# Antibody Fv design against a Thalassotalea DUF3019 domain-containing protein

Target sequence: MRFKLGVKRWLLIAGILSQPLVNAQEVVLNISPTICIVNKMGEPCTMTVNVNWQTPNAGNYCLYQDAEQLTCWQNTASIATRLNIHLQQNMMFSLRDQETILAQKQIRVNASAPRKFRRKLRAQWSVF

Starting Fv: VH: QVQLQQPGAELVKPGASVKLSCKASGYSFEYDATHWVKQRPGHGLEWIGEIVVSEDYINYNEKIQKKATLTADKSSSTAFMQLSSLTSEDSAVYYCARTSIYDPTMVWGAGTTVTVSS VL: DILLTQSPAILSVSPGERVSFSCRASQSVGSFLHWYQQRTNGSPRLLIKYGTTLESGIPSRFSGSGSGTDFTLSINSVESEDIANYYCQQILTTPLTFGSGTKLEIK

In silico complex, binder last:
């Protein structure tokens, strides 16, 4: 499931030509879900996310939440893991080589709908 | 109230397999992660892996000799761990535990004591 | 993988003394560290979540401090029912890992 975010589909299409290097040099960063739900705006939000990233070459990479370094991997070209994060507001997550930003993804914080309105949303999940 | 029910003990012979169960209640079993943790006397707690039914997701601790196969049955809200090719080193208490995406604190079962002896 | 180092392996104290348990992570886990108590023949019992937050129902003599790589669990006045093993756990990322534990004994 978490591997379906388009990276492999793109690479498979390009790779059918037997050319090992399309030279896309594509860095992919996927984080899901991208929305953290709180009862009231301003409350801290904790969420488990699936994190998948891929780089052309193995290296030492770190994931940042805005300016804060969350975790790092050494001598690695791809990762699929689950990560727990805290948010109080929309924040930018970036995969970096040292200080160089290679890819970014925003995660947003939304308030849940009022209880009466939530009952009418059916499977548009804002209640957990 | 989140509850995880595990059988108390399993006696097995070396070389055999055993399938441990973890029956969940009080939460949305299919959307939460079920974790398995091994505890040998004197060796502390060791995370074996996790399964998330709704995501068709299983993740194992790569540093552990692969002895475990994680499965789940959504209709009975039960997670399973099968341990194969048992040796005395597999004698331990095996816990299941639950986390959710909004609360990654574990709620633990009581554990199943597996004893491997001839 | 994130290694958690707990020290010391054994703490031996008298009732009423203050005691502290150390947990050091091999890389930052932010606040994603939990503390557990495990009595003989018991399941792990959550004491402190997210480094500093006392779990509901846990006596106020327990407290947690730290973030990043260095974490401390404290009991400000040890009671006899506190005889147990104490473990830290990082929950930042998989594989989830535990410290080796500290055994608390009463002299």
């Amino acid at each position: 499931m978490r591997f379906k975010l388009g990276v492999k589909r793109w690479l498979l299409i390009a790779g059918i030509l037997s050319q090992p290097l399309v030279n896309a040099q594509e860095v992919v960063l996927n984080i899901s879900p991208t929305i953290c739900i709180v009862n009231k705006m301003g409350e801290p939000c904790t969420m488990t996310v699936n994190v998948n990233w891929q780089t052309p070459n193995a290296g030492n990479y770190c994931l940042y939440q805005d300016a804060e370094q969350l975790t790092c991997w050494q001598n690695t070209a791809s990762i699929a893991t689950r990560l727990n994060i805290h948010l109080q507001q929309n924040m930018m997550f970036s995969l970096r080589d040292q200080e160089t930003i290679l890819a970014q993804k925003q995660i947003r914080v939304n308030a849940s709908a009022p209880r009466k309105f939530r009952r009418k949303l059916r499977a548009q999940w804002s209640v957990f | 109230q989140v509850q995880l029910q595990q059988p108390g003990a399993e006696l097995v012979k070396p070389g055999a397999s055993v399938k441990l169960s973890c029956k969940a209640s009080g939460y949305s079993f299919e959307y939460d992660a079920t974790h398995w943790v091994k505890q040998r006397p004197g060796h502390g707690l060791e995370w074996i892996g996790e399964i998330v039914v709704s995501e068709d997701y299983i993740n194992y601790n790569e540093k552990i000799q692969k002895k475990a196969t994680l499965t789940a049955d959504k209709s009975s809200s039960t997670a399973f761990m099968q341990l194969s090719s048992l040796t005395s080193e597999d004698s331990a208490v095996y816990y299941c535990a639950r986390t959710s995406i909004y609360d990654p604190t574990m709620v633990w079962g009581a554990g199943t004591t597996v004893t491997v002896s001839s | 993988d994130i290694l958690l180092t707990q020290s010391p392996a054994i703490l031996s104290v008298s009732p009423g003394e203050r005691v502290s348990f150390s947990c050091r992570a091999s890389q930052s886990v932010g606040s994603f560290l939990h503390w557990y108590q495990q009595r003989t023949n018991g399941s792990p019992r959550l004491l402190i979540k997210y480094g500093t937050t006392l779990e509901s129902g846990i006596p106020s003599r327990f407290s947690g401090s730290g973030s990043g790589t260095d974490f401390t669990l404290s009991i400000n006045s040890v009671e006899s029912e506190d005889i147990a093993n104490y473990y830290c756990q990082q929950i930042l990322t998989t594989p989830l890992t535990f410290g080796s534990g500290t055994k608390l004994e009463i002299k």

The site is mostly β-strand, covering target residues Thr46–Thr48, Asn50, Leu70–Trp73 and Thr81–His86, plus Pro33 in a loop. In the starting design, CDR-L3 runs along Thr81–Asn84, CDR-H3 lies against Thr46–Thr48, and CDR-H2 surrounds Arg82.

Antibody residues carry H: or L: for the heavy or light chain and are numbered sequentially along each chain, not by an antibody scheme. Unprefixed residues belong to the target. Every structure and binding verdict here is a computed prediction, not a measurement. Each mutant is made from, and compared with, the parent sequence, meaning the best design up to that point.

## L:L92I

L:Leu92 in CDR-L3 rests against Leu83 and forms a main-chain hydrogen bond with Asn84. With isoleucine here, the mutant underperforms in silico and is dropped.

The Asn84 bond survives, but the Leu83 contact disappears, the pose shifts, and L:Thr93 and L:Thr94 lose hydrogen bonds to the same strand. Isoleucine branches closer to the backbone than leucine, so it probably fits Leu83 less well despite being equally hydrophobic.

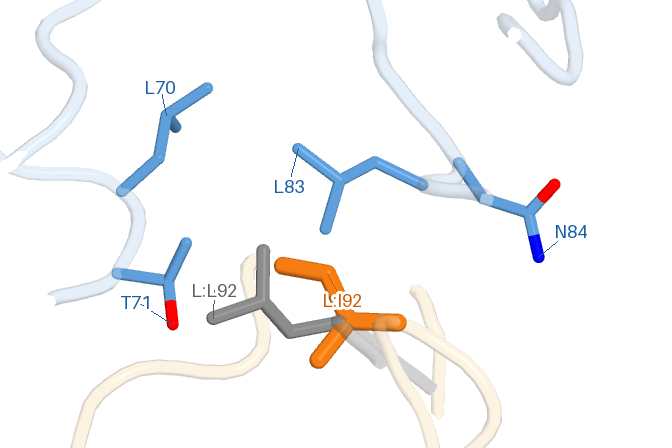
L:L92I near Leu70, Thr71, Leu83 and Asn84, with the old side chain in gray, the new one in orange and target residues in blue. Dashes in these pictures mark polar contacts in a single prediction; the discussion ignores those that don't recur across predictions.

## L:Q27N/L:L92N

L:Gln27 in CDR-L1 only grazes Thr71 and Cys72, while L:Leu92 leans on Leu83. Both become asparagine. Predicted affinity decreases sharply, and the parent sequence stays.

The model cannot place this mutant reliably, so its contacts cannot be read. A polar amide beside Leu83 is a plausible cause, but the swaps cannot be separated.

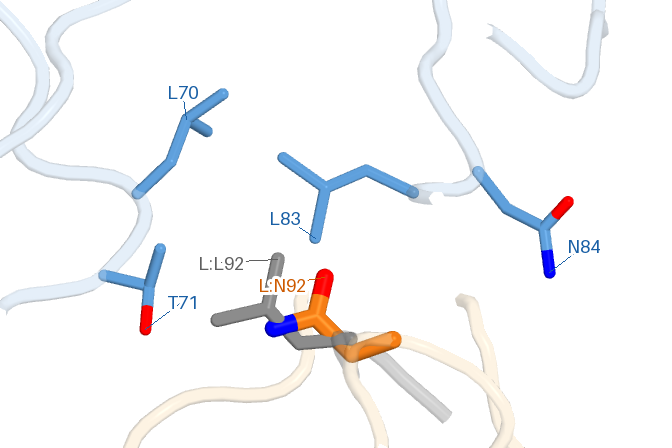
L:L92N with Leu70, Thr71, Leu83 and Asn84.

## L:T93I

L:Thr93 in CDR-L3 hydrogen-bonds to Thr81 and the backbone of Arg82. The isoleucine mutant outperforms the parent sequence in silico and takes its place.

L:Ile93 gives up those bonds and nestles against Thr71, Thr81 and Leu83, while H:Ile101 gains contact with Pro33. Isoleucine keeps threonine's branched shape but is larger and nonpolar. Covering this partly hydrophobic patch seems to be worth more than the lost hydrogen bonds.

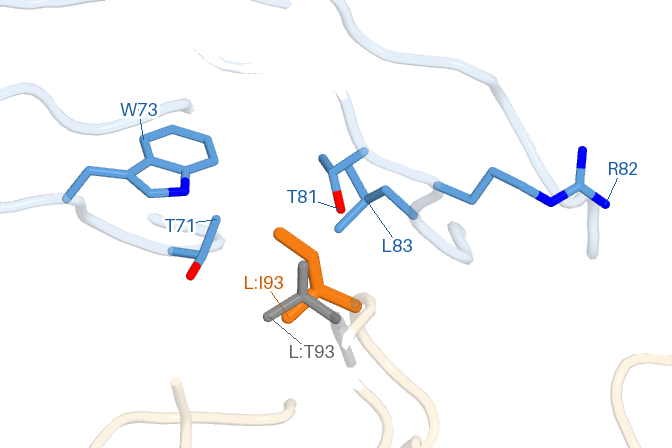
L:T93I with Thr71, Trp73, Thr81, Arg82 and Leu83.

## H:P104F

H:Pro104 in CDR-H3 sits against Thr46 and Asn84. Phenylalanine at this position is computed to be strongly unfavorable and is not kept.

The ring touches both residues and also reaches Met47 and Thr48. However, H:Ile101 loses Pro33 and its main-chain bond with Thr48, and H:Glu50 loses its salt bridge to Arg82. Compact, rigid proline probably holds the loop in a shape that a bulky ring disturbs.

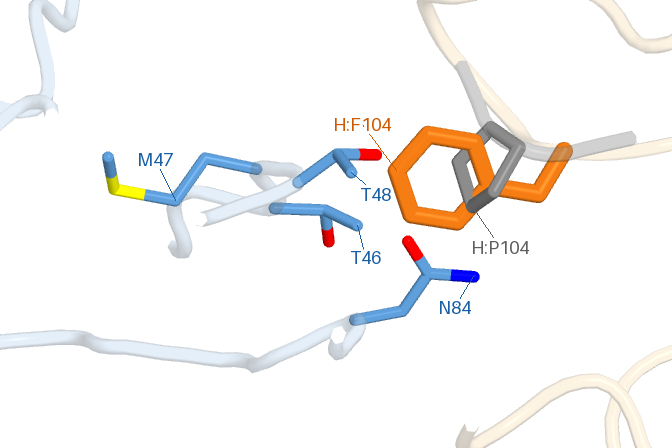
H:P104F with Thr46, Met47, Thr48 and Asn84.

## H:S54T/L:F32Y

H:Ser54 in CDR-H2 has no lasting target contact, whereas L:Phe32 in CDR-L1 lies against Thr46 and Asn84–His86. The double mutant scores below the parent sequence and is set aside.

H:Thr54 remains out of contact. L:Tyr32 hydrogen-bonds to the backbone of Ile85 and His86, but no longer packs against Thr46 or His86. L:Ser31 and L:Tyr50 also lose His86, and H:Tyr102 loses Met47. The added hydroxyl may cost more than it brings, though neither swap is tested alone.

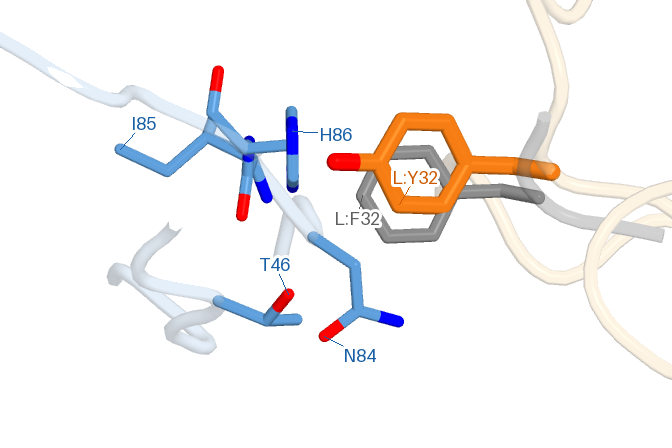
L:F32Y with Thr46, Asn84, Ile85 and His86.

## H:F29Y/H:Y31K

H:Phe29 and H:Tyr31 lie in CDR-H1, and neither touches the target consistently. Predicted affinity increases with these swaps, and the mutant becomes the parent sequence, retaining L:T93I.

Neither new residue makes a stable contact either. The contacts therefore do not explain the gain, and it cannot be assigned to one swap.

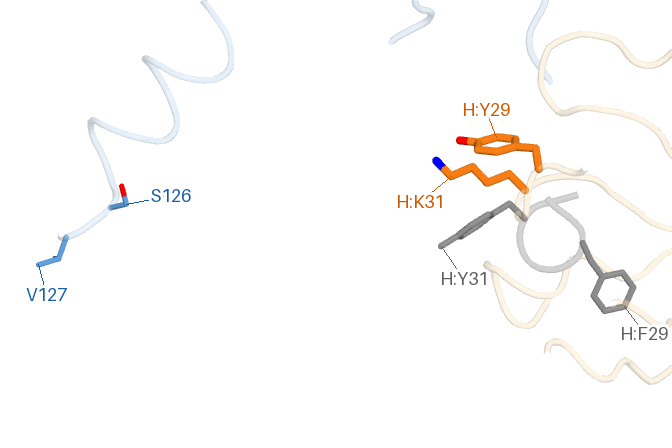
H:F29Y and H:Y31K with Ser126 and Val127.

## H:P104F/L:G30K

Phenylalanine again replaces H:Pro104 beside Thr46 and Asn84, and lysine replaces L:Gly30, a CDR-L1 residue without regular target contact. The pair is computed to be unfavorable, so neither swap carries forward.

L:Lys30 forms a salt bridge with Glu68 and a hydrogen bond with Gln65, and H:Phe104 adds Met47. But the pose moves, and H:Ile101 loses Pro33 and its hydrogen bonds to Thr48. The lysine may offset some disruption of CDR-H3, although it is never tested alone.

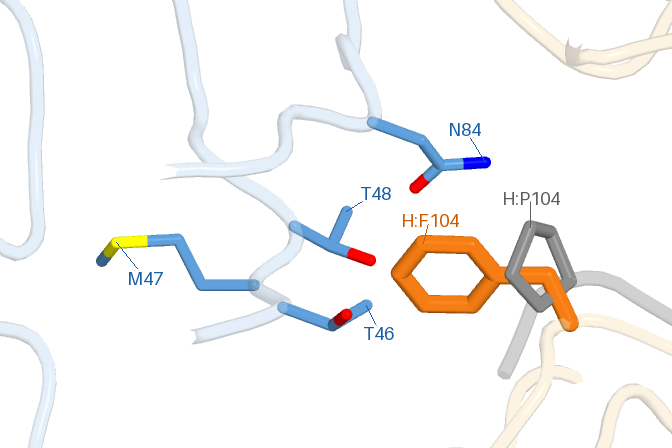
H:P104F with Thr46, Met47, Thr48 and Asn84.

## H:I101M

H:Ile101 in CDR-H3 touches Pro33, Met47 and Thr48, and its backbone hydrogen-bonds to Thr48. The methionine mutant scores about level with the parent sequence, which is retained.

H:Met101 keeps Pro33 and the hydrogen bonds but loses the packing against Met47 and Thr48. This suggests that the backbone matters more here than the exact shape of the hydrophobic side chain.

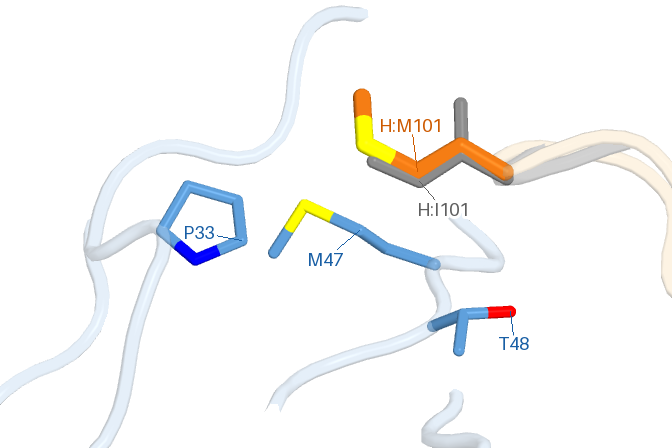
H:I101M with Pro33, Met47 and Thr48, the old binder superposed on the new pose.

## H:S100G/H:P104F

Both swaps fall in CDR-H3, where H:Ser100 just brushes Thr48 and H:Pro104 meets Thr46 and Asn84. This mutant underperforms by a wide margin in silico and is discarded.

H:Gly100 still brushes Thr48, and H:Phe104 keeps Asn84 but not Thr46. So small a change in contacts hardly accounts for the drop. Losing a proline while adding a glycine may leave the loop too flexible.

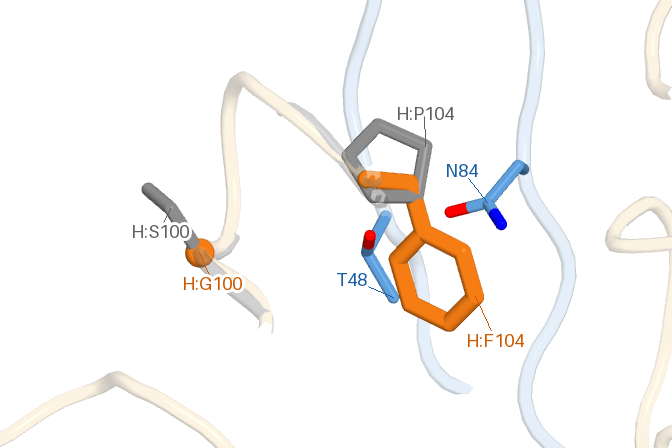
H:S100G and H:P104F with Thr48 and Asn84, the old binder superposed on the new pose.

## L:I91L/L:L92W

L:Ile91 and L:Leu92 both hydrogen-bond to Asn84 through their backbones, and L:Leu92 also contacts Leu83. With leucine and tryptophan in their places, predicted affinity decreases and the parent sequence stands.

The Asn84 bonds persist, but L:Trp92 lies against Leu70 and Thr71 instead of Leu83. L:Ile93 loses a contact with Trp73, and L:Gln27 loses a hydrogen bond to the Cys72 backbone. The indole may be too large for leucine's place, though L:I91L could contribute.

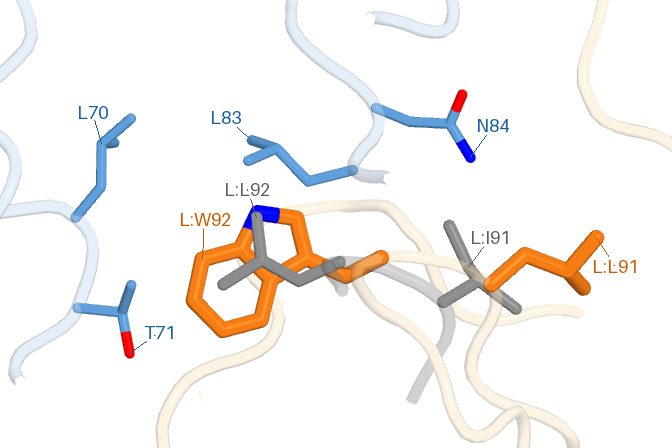
L:I91L and L:L92W with Leu70, Thr71, Leu83 and Asn84.

## H:Y102L/L:I91A

H:Tyr102 in CDR-H3 rests on Met47, and L:Ile91 meets Asn84 through its backbone. Shrinking both side chains is computed to be highly unfavorable, and the swaps are dropped.

H:Leu102 has no persistent target contact and the pose shifts, although L:Ala91 keeps the Asn84 bond. Aromatic rings pair well with methionine, so losing that contact may matter. Alanine may also give CDR-L3 less internal support.

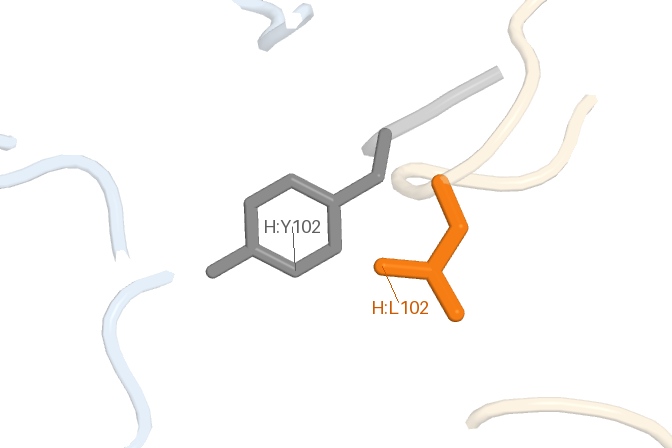
H:Y102L, with the old binder superposed on the new pose and no target residue near enough to draw.

## H:P104F

The single swap returns, now alongside H:Tyr29 and H:Lys31, with proline still touching Thr46 and Asn84 beforehand. It scores far below the parent sequence, so proline stays.

H:Phe104 adds Met47, but the pose shifts. H:Ile101 loses Pro33 and its main-chain bond with Thr48, and H:Glu55 loses its hydrogen bond to Asn50. As before, the ring seems poorly accommodated in this loop.

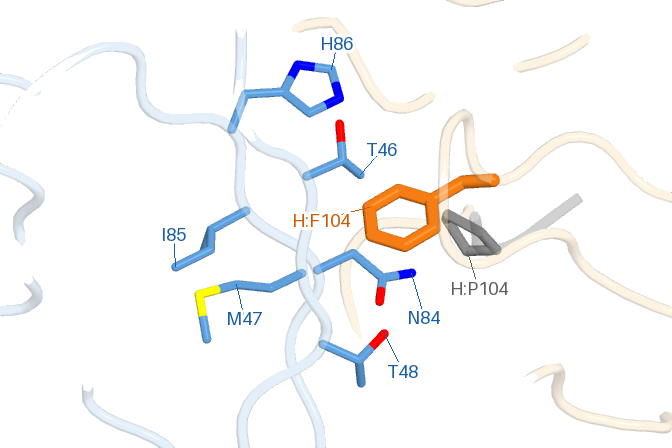
H:P104F with Thr46–Thr48 and Asn84–His86.

## H:E50D

H:Glu50 in CDR-H2 forms a salt bridge with Arg82. Shortening it to aspartate leaves predicted affinity essentially unchanged, and the swap is not adopted.

H:Asp50 preserves the bridge, presumably because the long, flexible arginine can reach either acid. New contacts from H:Tyr102 to Cys36 and from L:Gln27 to Thr71 bring no clear benefit.

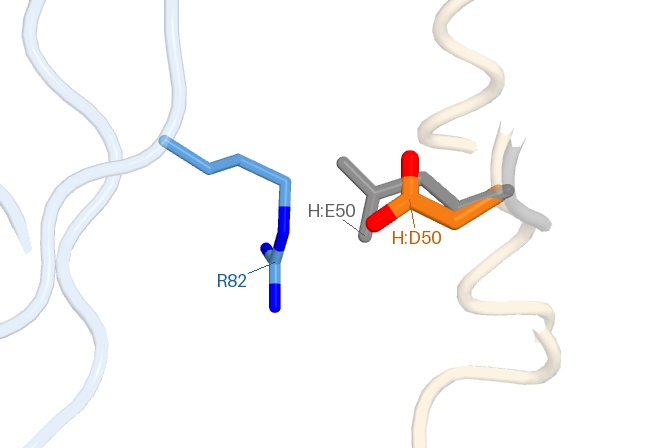
H:E50D with Arg82.

## L:L92N/L:T94S

L:Leu92 contacts Leu83 and Asn84, while L:Thr94 hydrogen-bonds to Thr81 and Arg82 through both its backbone and its side chain. The mutant falls far short of the parent sequence in silico and is not kept.

The backbone bonds remain, but L:Asn92 loses Leu83 and L:Ser94 lacks threonine's side-chain bonds. The pose shifts, and contacts with Cys72 and Trp73 disappear. Either swap could be responsible, though the result fits a preference for leucine at L:92.

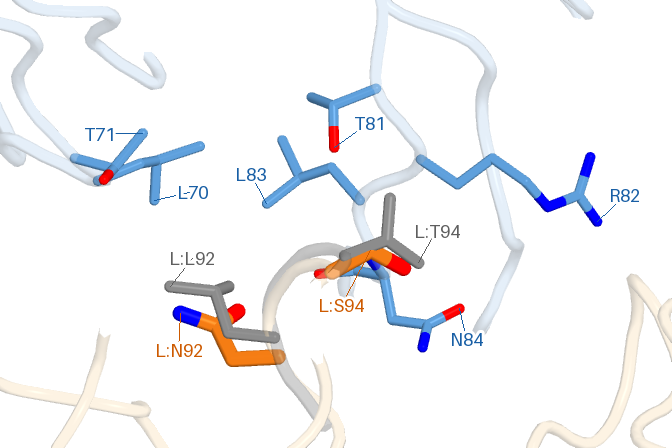
L:L92N and L:T94S with Leu70, Thr71 and Thr81–Asn84.

## The best design: H:F29Y/H:Y31K/L:T93I

Final Fv: VH: QVQLQQPGAELVKPGASVKLSCKASGYSYEKDATHWVKQRPGHGLEWIGEIVVSEDYINYNEKIQKKATLTADKSSSTAFMQLSSLTSEDSAVYYCARTSIYDPTMVWGAGTTVTVSS VL: DILLTQSPAILSVSPGERVSFSCRASQSVGSFLHWYQQRTNGSPRLLIKYGTTLESGIPSRFSGSGSGTDFTLSINSVESEDIANYYCQQILITPLTFGSGTKLEIK

This design scores far above the starting Fv, and its interface is predicted with confidence. Here L:Ile93 lies against Trp73, Thr81 and Leu83.

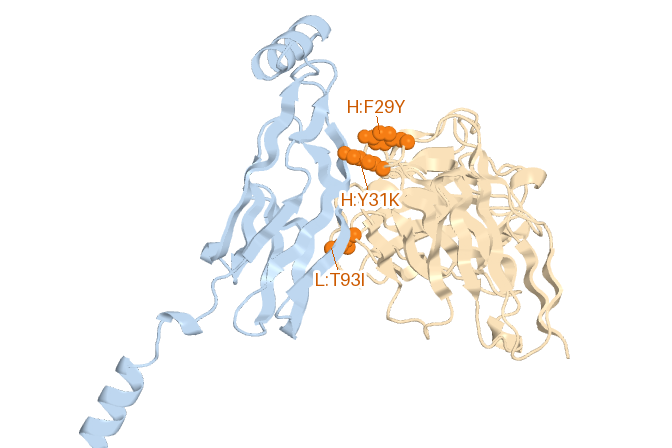
The final complex, with the target in pale blue, the binder in pale orange and side chains that differ from the start as orange spheres.

## What this target wants

The predictions favor a CDR-L3 that hydrogen-bonds along Thr81–Asn84 and covers Leu83 with aliphatic side chains: leucine at L:92 and isoleucine at L:93. Every replacement of L:Leu92 does worse in silico, although only isoleucine is tested alone.

In CDR-H3, they favor proline at H:104 and a residue at H:101 that keeps its backbone bonded to Thr48, with isoleucine and methionine about equal. Arg82 pairs with H:Glu55 and with either acid at H:50. Paired swaps give weaker support for keeping H:Tyr102 on Met47, L:Phe32 on Asn84–His86, L:Ile91 and L:Thr94. The CDR-H1 pair helps for reasons the contacts do not reveal.

The models argue against phenylalanine at H:104, against polar, oversized or β-branched residues at L:92, and against gaining new contacts at the expense of those that hold the loops along the target's strands.